# An antibody Fv against the exodeoxyribonuclease 7 small subunit

The target is the small subunit of exodeoxyribonuclease 7, a bacterial enzyme that degrades single-stranded DNA.

Target sequence: MTDQNQETAQDQVAGEPEIGYEQARDELVEVVRRLESGGTSLAETMTLWERGEKLAAICQTWLDGARRRIEDARAASENINDNTDRQA

Starting Fv: VH: EVQLLESGGGLVQPGGSLRLSCAASGFDDILDVLSWVRQAPGKGLEWVSAIYEILDKTYYADSVKGRFTISRDNSKNTLYLQMNSLRAEDTAVYYCVKSRLLLGPRLSYAFQSWGRGTTVTVSS VL: QSVLTQPPSVSEAPGQRVTIACSGSSSLFGSDGVSWYQQLPGKAPTLLIYYVSQRPSGVSDRFSGSKSGTSASLAISGLQSEDEADYYCAARDGNTKLAVFGGGTKVTVL

The predicted pose of the binder on its target:
């Protein structure tokens, strides 16, 4: 009687990045600070570079998704306002 | 597409102050770097200042450090350059530039999108 | 203190190939972050090449970039009169954290 809610909640996880936006951003900030400082070994620098690119892609995926939802909501609102303005 | 529009240039006496503004659209990349680049009449390009969006960290060329302040108003999508203690050598066209931070073995960025520039003339 | 050095001018006949060198310290070239800009007379600069050799969308494949050691090159093949412009390289200094432009190279089409 409660198992359906768990199964339904997981239907929307497909295609989402493995970590949330705030966690990815906070990790990316630290990667950028480390790369800027210049005090890292070559091996650590290459690891930071690879991780930073991955984190930036994760952040961008979340932001792109958020922009799409906002633009869809604005488009619906503009259609309502446009119809109202033409009636007046 | 990113559109950048500078304003606030003009004629000012040495020792005076100006604030340049750059109205921007399309800033939505976490790795944005916002910059000012200037060009004196008949001269080459000179990088002036940058702000890294991700770090909220500012950098200045030695020629302007202590006199110029770069800042951003997130609510207005506007980049500023406050210029104090102006000198004749600050006479230039000032460009607002949007860049993306390049995460190589050393941090870098390319100057991707340029405004049309605003002219600052410092003269008696 | 960091400097990127370019020749002040280069010239070639239409249809020919011209190259522009950009040299500097190892602190400027360690990242493959060298970029090139075209400035047409009276216009703002535009990005031509980034990451040493990558062209943004819309930039002709007549423009190419390369790097060897502490020197980078921009090549323009099939030179045309509309290529008359000033060309700048740029990089970020890994030691000072500041960006630097080269002095610029004026390309003249004979």
């Amino acid at each position: 009687m409660t198992d359906q809610n768990q199964e339904t909640a997981q239907d929307q996880v497909a295609g989402e990045p493995e970590i949330g936006y705030e966690q990815a951003r906070d990790e990316l900030v630290e990667v950028v600070r480390r790369l800027e400082s210049g005090g890292t070994s070559l091996a650590e620098t290459m690891t930071l570079w690879e991780r930073g690119e991955k984190l930036a892609a994760i952040c961008q995926t979340w932001l792109d998704g958020a922009r799409r939802r906002i633009e869809d909501a604005r488009a619906a609102s503009e259609n309502i306002n446009d119809n109202t303005d033409r009636q007046a | 597409e990113v559109q950048l529009l500078e304003s606030g240039g003009g004629l000012v006496q040495p020792g005076g102050s100006l604030r340049l503004s750059c109205a921007a659209s399309g800033f939505d990349d976490i790795l944005d770097v916002l910059s000012w680049v200037r060009q004196a009449p008949g001269k080459g390009l000179e990088w002036v200042s940058a702000i890294y969006e991700i770090l909220d960290k500012t950098y200045y060329a030695d020629s302007v450090k202590g006199r110029f302040t770069i800042s951003r108003d997130n609510s207005k999508n506007t980049l500023y350059l406050q210029m104090n203690s102006l000198r004749a050598e600050d006479t230039a066209v000032y460009y607002c530039v949007k860049s993306r931070l390049l995460l190589g073995p050393r941090l870098s960025y390319a100057f991707q999108s340029w405004g049309r520039g605003t002219t600052v003339t410092v003269s008696s | 203190q960091s400097v990127l050095t370019q020749p002040p001018s280069v010239s070639e006949a239409p249809g020919q190939r011209v190259t522009i060198a950009c040299s500097g310290s190892s602190s400027l070239f360690g990242s493959d972050g060298v970029s090139w800009y075209q400035q047409l007379p009276g216009k703002a600069p535009t990005l031509l090449i980034y990451y040493v050799s990558q062209r943004p969308s819309g930039v002709s494949d007549r423009f190419s970039g390369s790097k060897s050691g502490t020197s980078a090159s921009l090549a323009i093949s099939g030179l045309q009169s509309e290529d008359e412009a000033d060309y700048y390289c740029a990089a970020r200094d890994g030691n000072t954290k500041l960006a630097v432009f080269g002095g610029g190279t004026k390309v003249t089409v004979l």

The site is helical, with a hydrophobic stretch around target L28, V32 and L35, an aromatic residue at W49, and acidic groups at E36 and E53. The binder's heavy and light chains are HC and LC, each numbered sequentially; residues without a prefix belong to the target. All structures and binding changes here are computed, and none is measured. Each trial modifies the template, the best design so far.

## The light chain loops

LC D32N on the target: probable improvement. This CDR-L1 position makes no stable contact as either aspartate or asparagine. Elsewhere, HC D28 stops packing against R67 and LC R92 loses its salt bridge to E36. Removing a negative charge may suit an acidic target, but the contacts do not explain the gain. The substitution enters the template.

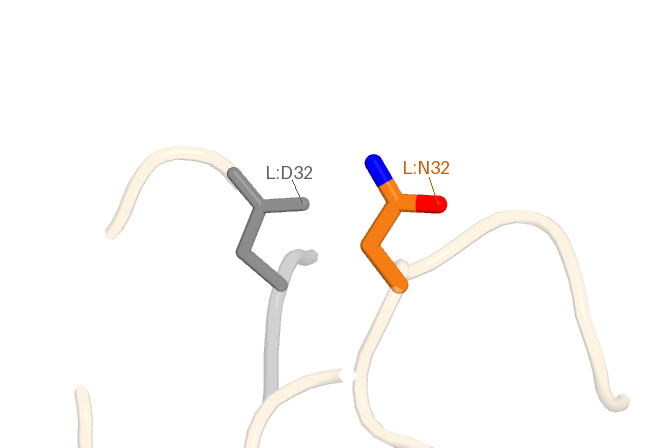
LC D32N, with the old side chain gray and the new one orange; target residues, blue in these close-ups, are too distant to appear. Each close-up shows one of several predicted models, with close polar atoms joined by dashes; the description keeps to bonds found in a majority of the models.

Here LC R92Y is examined. Predicted binding is diminished by it. Both side chains only graze E36, but with tyrosine, HC K57 and HC Y59 lose their polar links to that glutamate and HC I54 leaves V32. A positive charge nearby may help organize this edge.

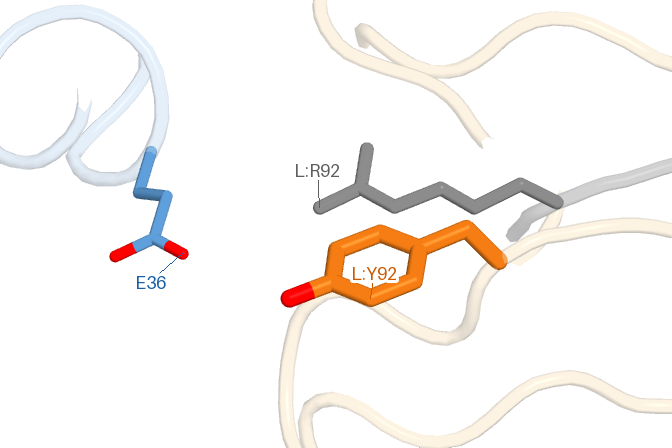
LC R92Y beside target E36.

## The heavy chain across the helices

Should HC I30M and HC K57H be adopted, the target is expected to be held more weakly. In CDR-H1, isoleucine lies against Y21, L28, A56, C59 and L63, with a backbone hydrogen bond to Q60. Methionine gives up L28, A56 and Q60 and reaches R25. Histidine, in CDR-H2, loses the lysine's salt bridge to E36, although HC Y52 and LC R92 now engage that residue. Either substitution could be responsible.

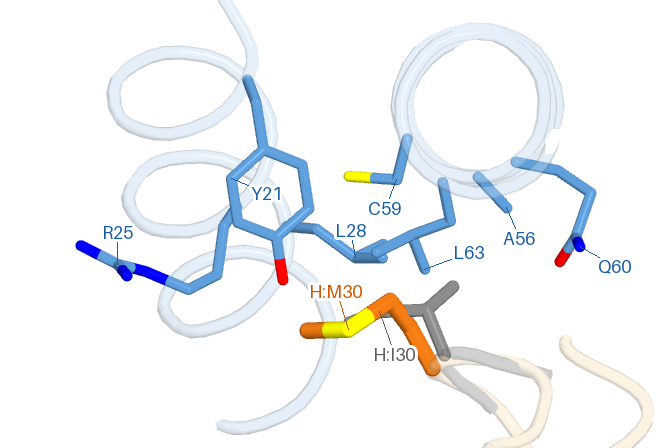
HC I30M among target Y21, R25, L28, A56, C59, Q60 and L63.

Introduced into the binder, HC Y52H and HC P105M give a predicted affinity that is compromised. Histidine loses the tyrosine's marginal contact with E36, while methionine, in CDR-H3, keeps W49 and adds M46. The Fv shifts: HC L102 settles onto W49, G52 and E53, but HC I30 leaves L28, and HC I54 and HC L55 leave V32. The new packing seems a poor exchange.

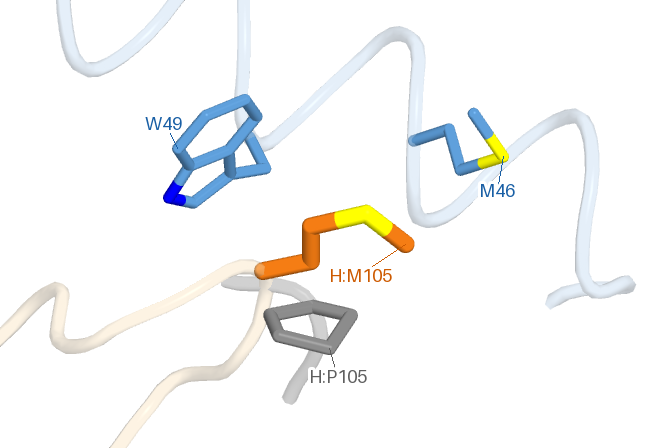
HC P105M with target M46 and W49.

Given HC I30N, the model expects binding that is greatly diminished. Asparagine abandons all of the isoleucine's partners and rests against R25 instead. The backbone hydrogen bond from HC D28 to Q60 also goes, as does the packing of HC L103 on L35. A polar amide is presumably ill suited to this largely hydrophobic patch.

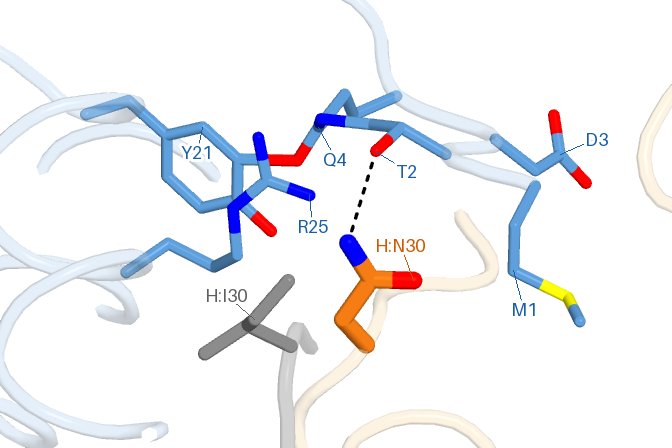
HC I30N, with the old binder overlaid on the new pose, near target Y21, R25 and residues M1 to Q4.

HC G104A on the target: probable impairment. The added methyl turns a glancing contact with W49 into real packing, yet neighboring HC L103 loses E53, and LC R92 replaces HC K57 in pairing with E36. The loop may need glycine's backbone freedom more than the extra contact.

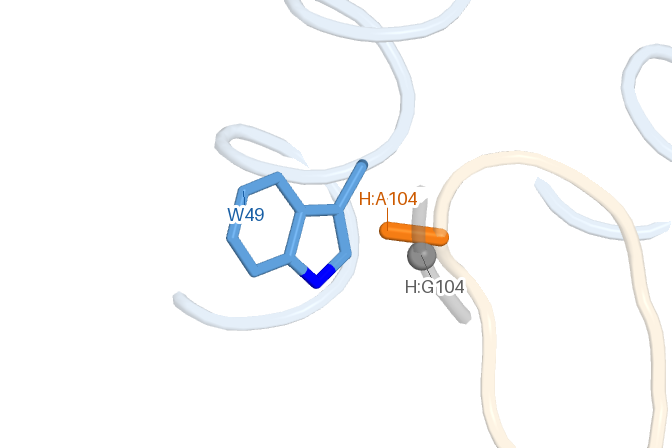
HC G104A beside target W49.

Here HC R100H is examined. Predicted binding is sharply diminished by it. Arginine forms a salt bridge with E53, whereas the shorter, mostly neutral histidine finds no lasting partner. The Fv moves, drawing HC L102 and the HC G104 backbone onto W49 while HC I30, HC I54 and HC L55 lose packing at L28 and V32.

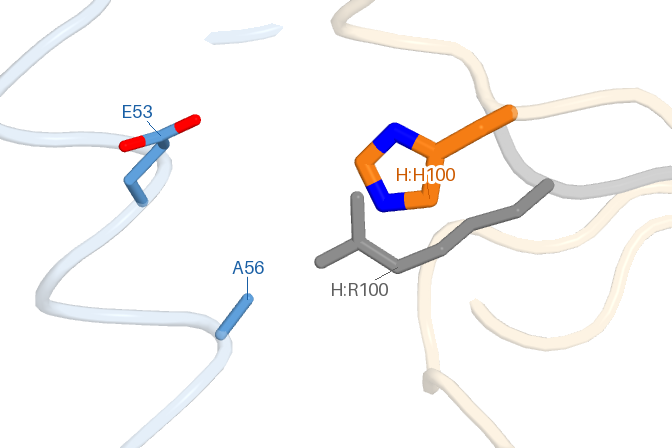
HC R100H near target E53 and A56.

Should HC I30L and HC Y59R be adopted, the model has the target held more weakly. Leucine keeps Y21 and C59 but, like methionine, turns to R25 at the expense of L28 and A56. Arginine replaces the tyrosine's hydrogen bond to E36 with a salt bridge, while LC K97 loses its bond to the E36 backbone and HC L31 leaves A56. The two effects cannot be separated.

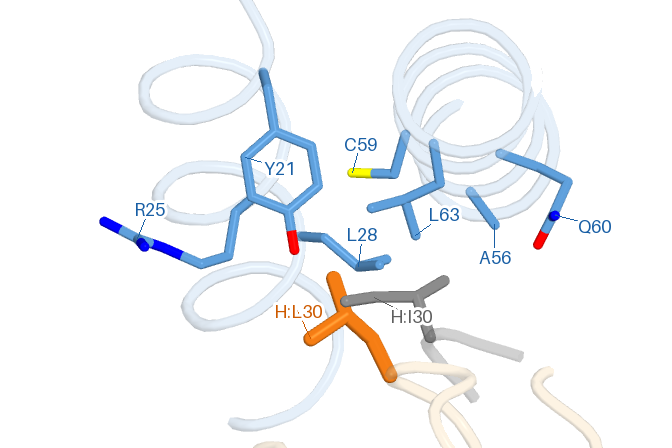
HC I30L among target Y21, R25, L28, A56, C59, Q60 and L63.

Introduced into the binder, HC R100K gives a computed affinity that is essentially conserved, and the template keeps arginine. Lysine makes no persistent contact, so the E53 salt bridge appears dispensable. In CDR-H1, HC F27 gains R67 as HC D28 loses Q60. The contrast with histidine suggests that length or positive charge matters more than a particular pairing.

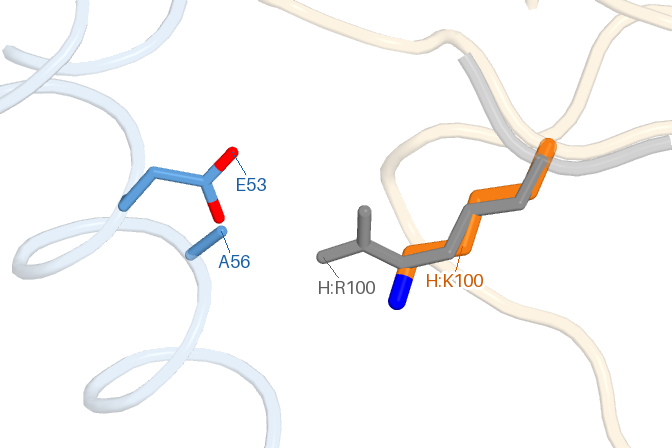
HC R100K near target E53 and A56.

Given HC D29I and HC L103F, the model expects binding that is diminished. Isoleucine packs against Q60, which aspartate only brushes. Phenylalanine retains the leucine's contacts with L35, G52 and E53 and extends to L28, V32 and W49. However, the links from HC D28 to Q60 and from HC K57 to E36 disappear. Broader packing does not pay here, though which substitution costs is unresolved.

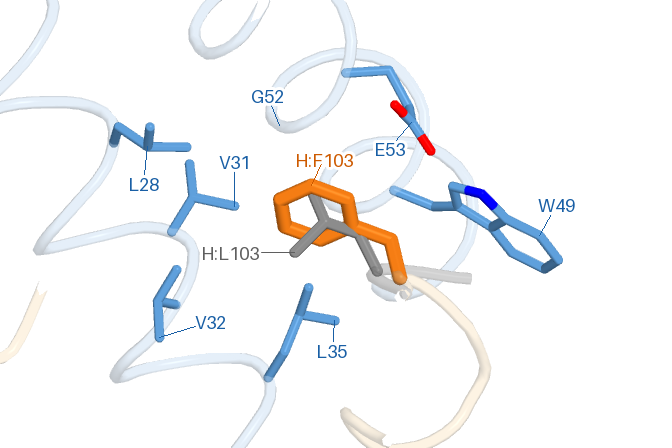
HC L103F among target L28, V31, V32, L35, W49, G52 and E53.

HC I30V with HC Y52I on the target: probable improvement. Valine gives up Y21, Q60 and L63 but holds L28, A56 and C59. Isoleucine at HC 52 makes no stable contact, where tyrosine skims E36, and LC R92 takes over that salt bridge from HC K57. A compact, beta-branched residue plausibly fits the L28 patch well, but neither substitution can be credited alone. Both join the template.

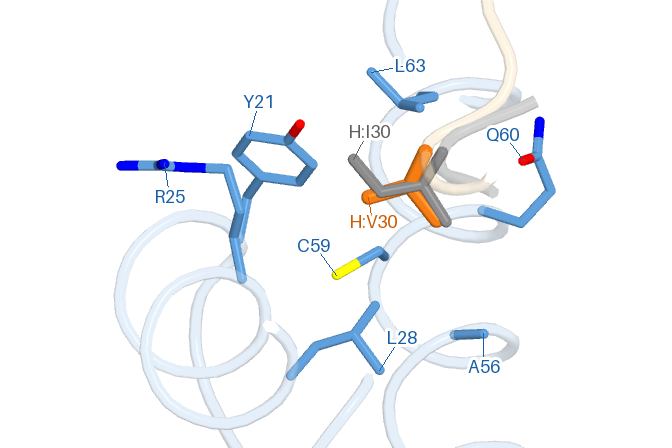
HC I30V among target Y21, R25, L28, A56, C59, Q60 and L63.

## CDR-H3 and the neighboring light chain

Here HC L103V is examined. Expected binding is diminished by it. Leucine lies against G52 and E53, while valine loses both and makes only a backbone hydrogen bond to W49. It is probably too short to reach the surface exposed by the target's glycine.

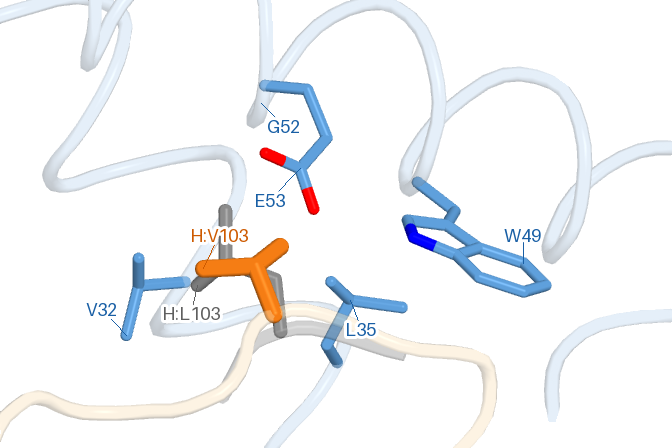
HC L103V near target V32, L35, W49, G52 and E53.

Should HC P105F and LC Y51F be adopted, the target is predicted to be held far more weakly. Both original residues pack against W49; afterwards only HC F105 does. The Fv shifts, and although HC R100 pairs with E53 and HC L102 gains W49, HC V30 leaves L28 and HC I54 leaves V29 and V32. The earlier replacement of this proline also accompanied a shift, hinting that it sets the loop's shape, but neither trial isolates it.

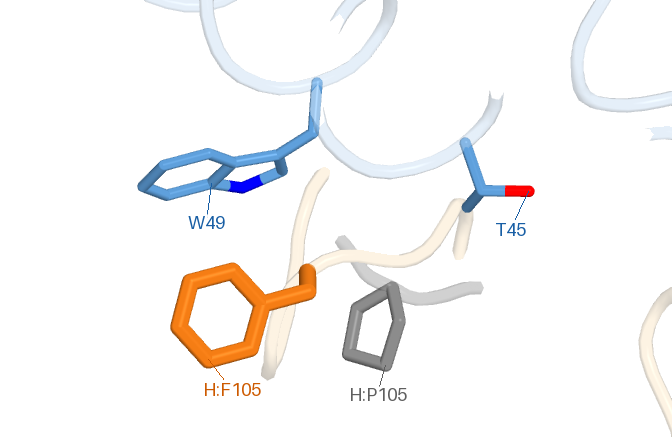
HC P105F with target T45 and W49.

Introduced into the binder, HC R100S and HC L107I give a modelled affinity that is severely compromised. Isoleucine keeps the leucine's partners, V32, L35 and E36, and neither arginine nor serine has a stable contact in this background. Yet HC V30 loses L28 and HC L103 loses G52. The resemblance to HC R100H points toward the serine, perhaps through charge or loop support, without clearing the isoleucine.

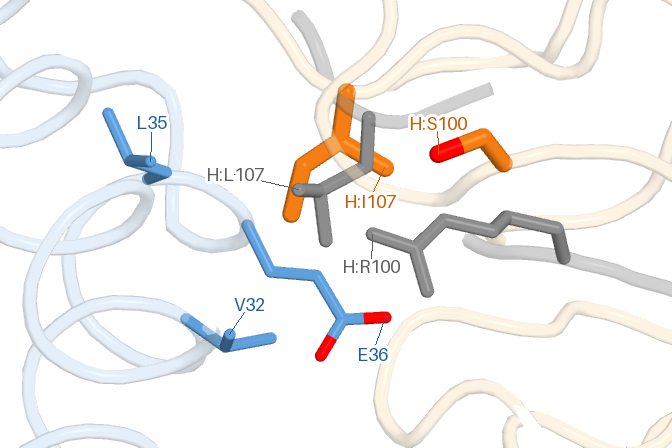
HC L107I and HC R100S, with target V32, L35 and E36.

Given LC F29M and LC G94I, the model expects binding that is about unaltered. Neither position, in CDR-L1 and CDR-L3 respectively, engages the target before or after, which fits the lack of effect. The template stays as it is.

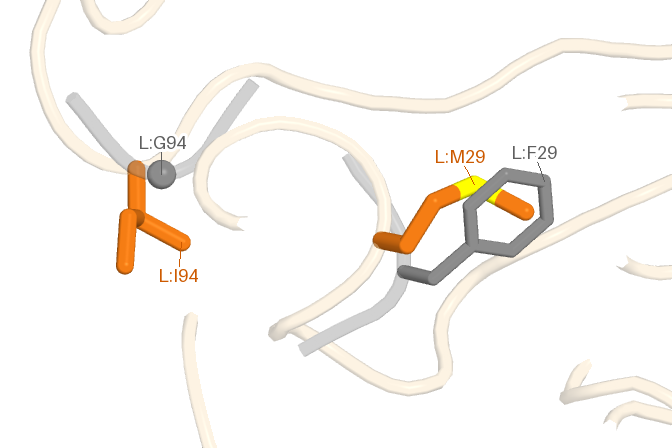
LC F29M and LC G94I, with no target residue near enough to draw.

## The assembled interface

The best design carries LC D32N, HC I30V and HC Y52I. Its predicted binding is far better than that of the starting Fv, and the modelled interface is moderately confident.

Final Fv: VH: EVQLLESGGGLVQPGGSLRLSCAASGFDDVLDVLSWVRQAPGKGLEWVSAIIEILDKTYYADSVKGRFTISRDNSKNTLYLQMNSLRAEDTAVYYCVKSRLLLGPRLSYAFQSWGRGTTVTVSS VL: QSVLTQPPSVSEAPGQRVTIACSGSSSLFGSNGVSWYQQLPGKAPTLLIYYVSQRPSGVSDRFSGSKSGTSASLAISGLQSEDEADYYCAARDGNTKLAVFGGGTKVTVL

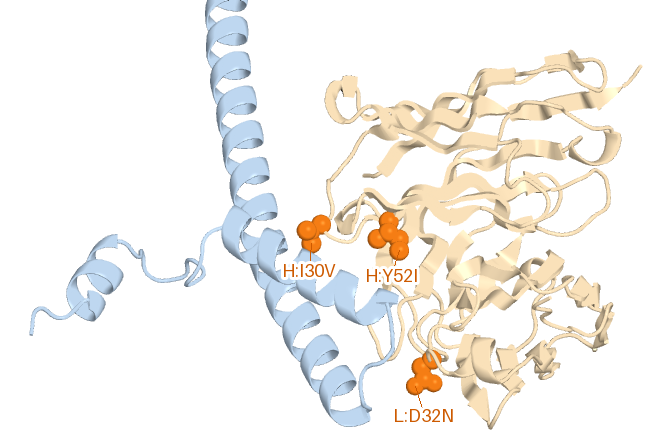
The final complex, with the target pale blue, the binder pale orange and the side chains changed from the start as orange spheres.

The predictions favor a compact, beta-branched hydrophobe at HC 30 against L28, A56 and C59, with aliphatic HC I54, HC L55, HC L101 and HC L107 gathered around V32. Leucine suits HC 103, over G52 and E53, while HC G104, HC P105 and LC Y51 are best retained beside W49. E36 is served by hydrogen bonds from HC Y59 and LC K97 and by a positive charge at LC 92. HC 100 calls for arginine or lysine even without a lasting salt bridge, and asparagine is preferred to aspartate at LC 32.

The changes to avoid are a polar residue at HC 30, a short side chain at HC 100 or HC 103 and, less certainly, added bulk at HC 103 to 105. In these models, extra contact around W49 does not make up for losing hold of L28 and V32.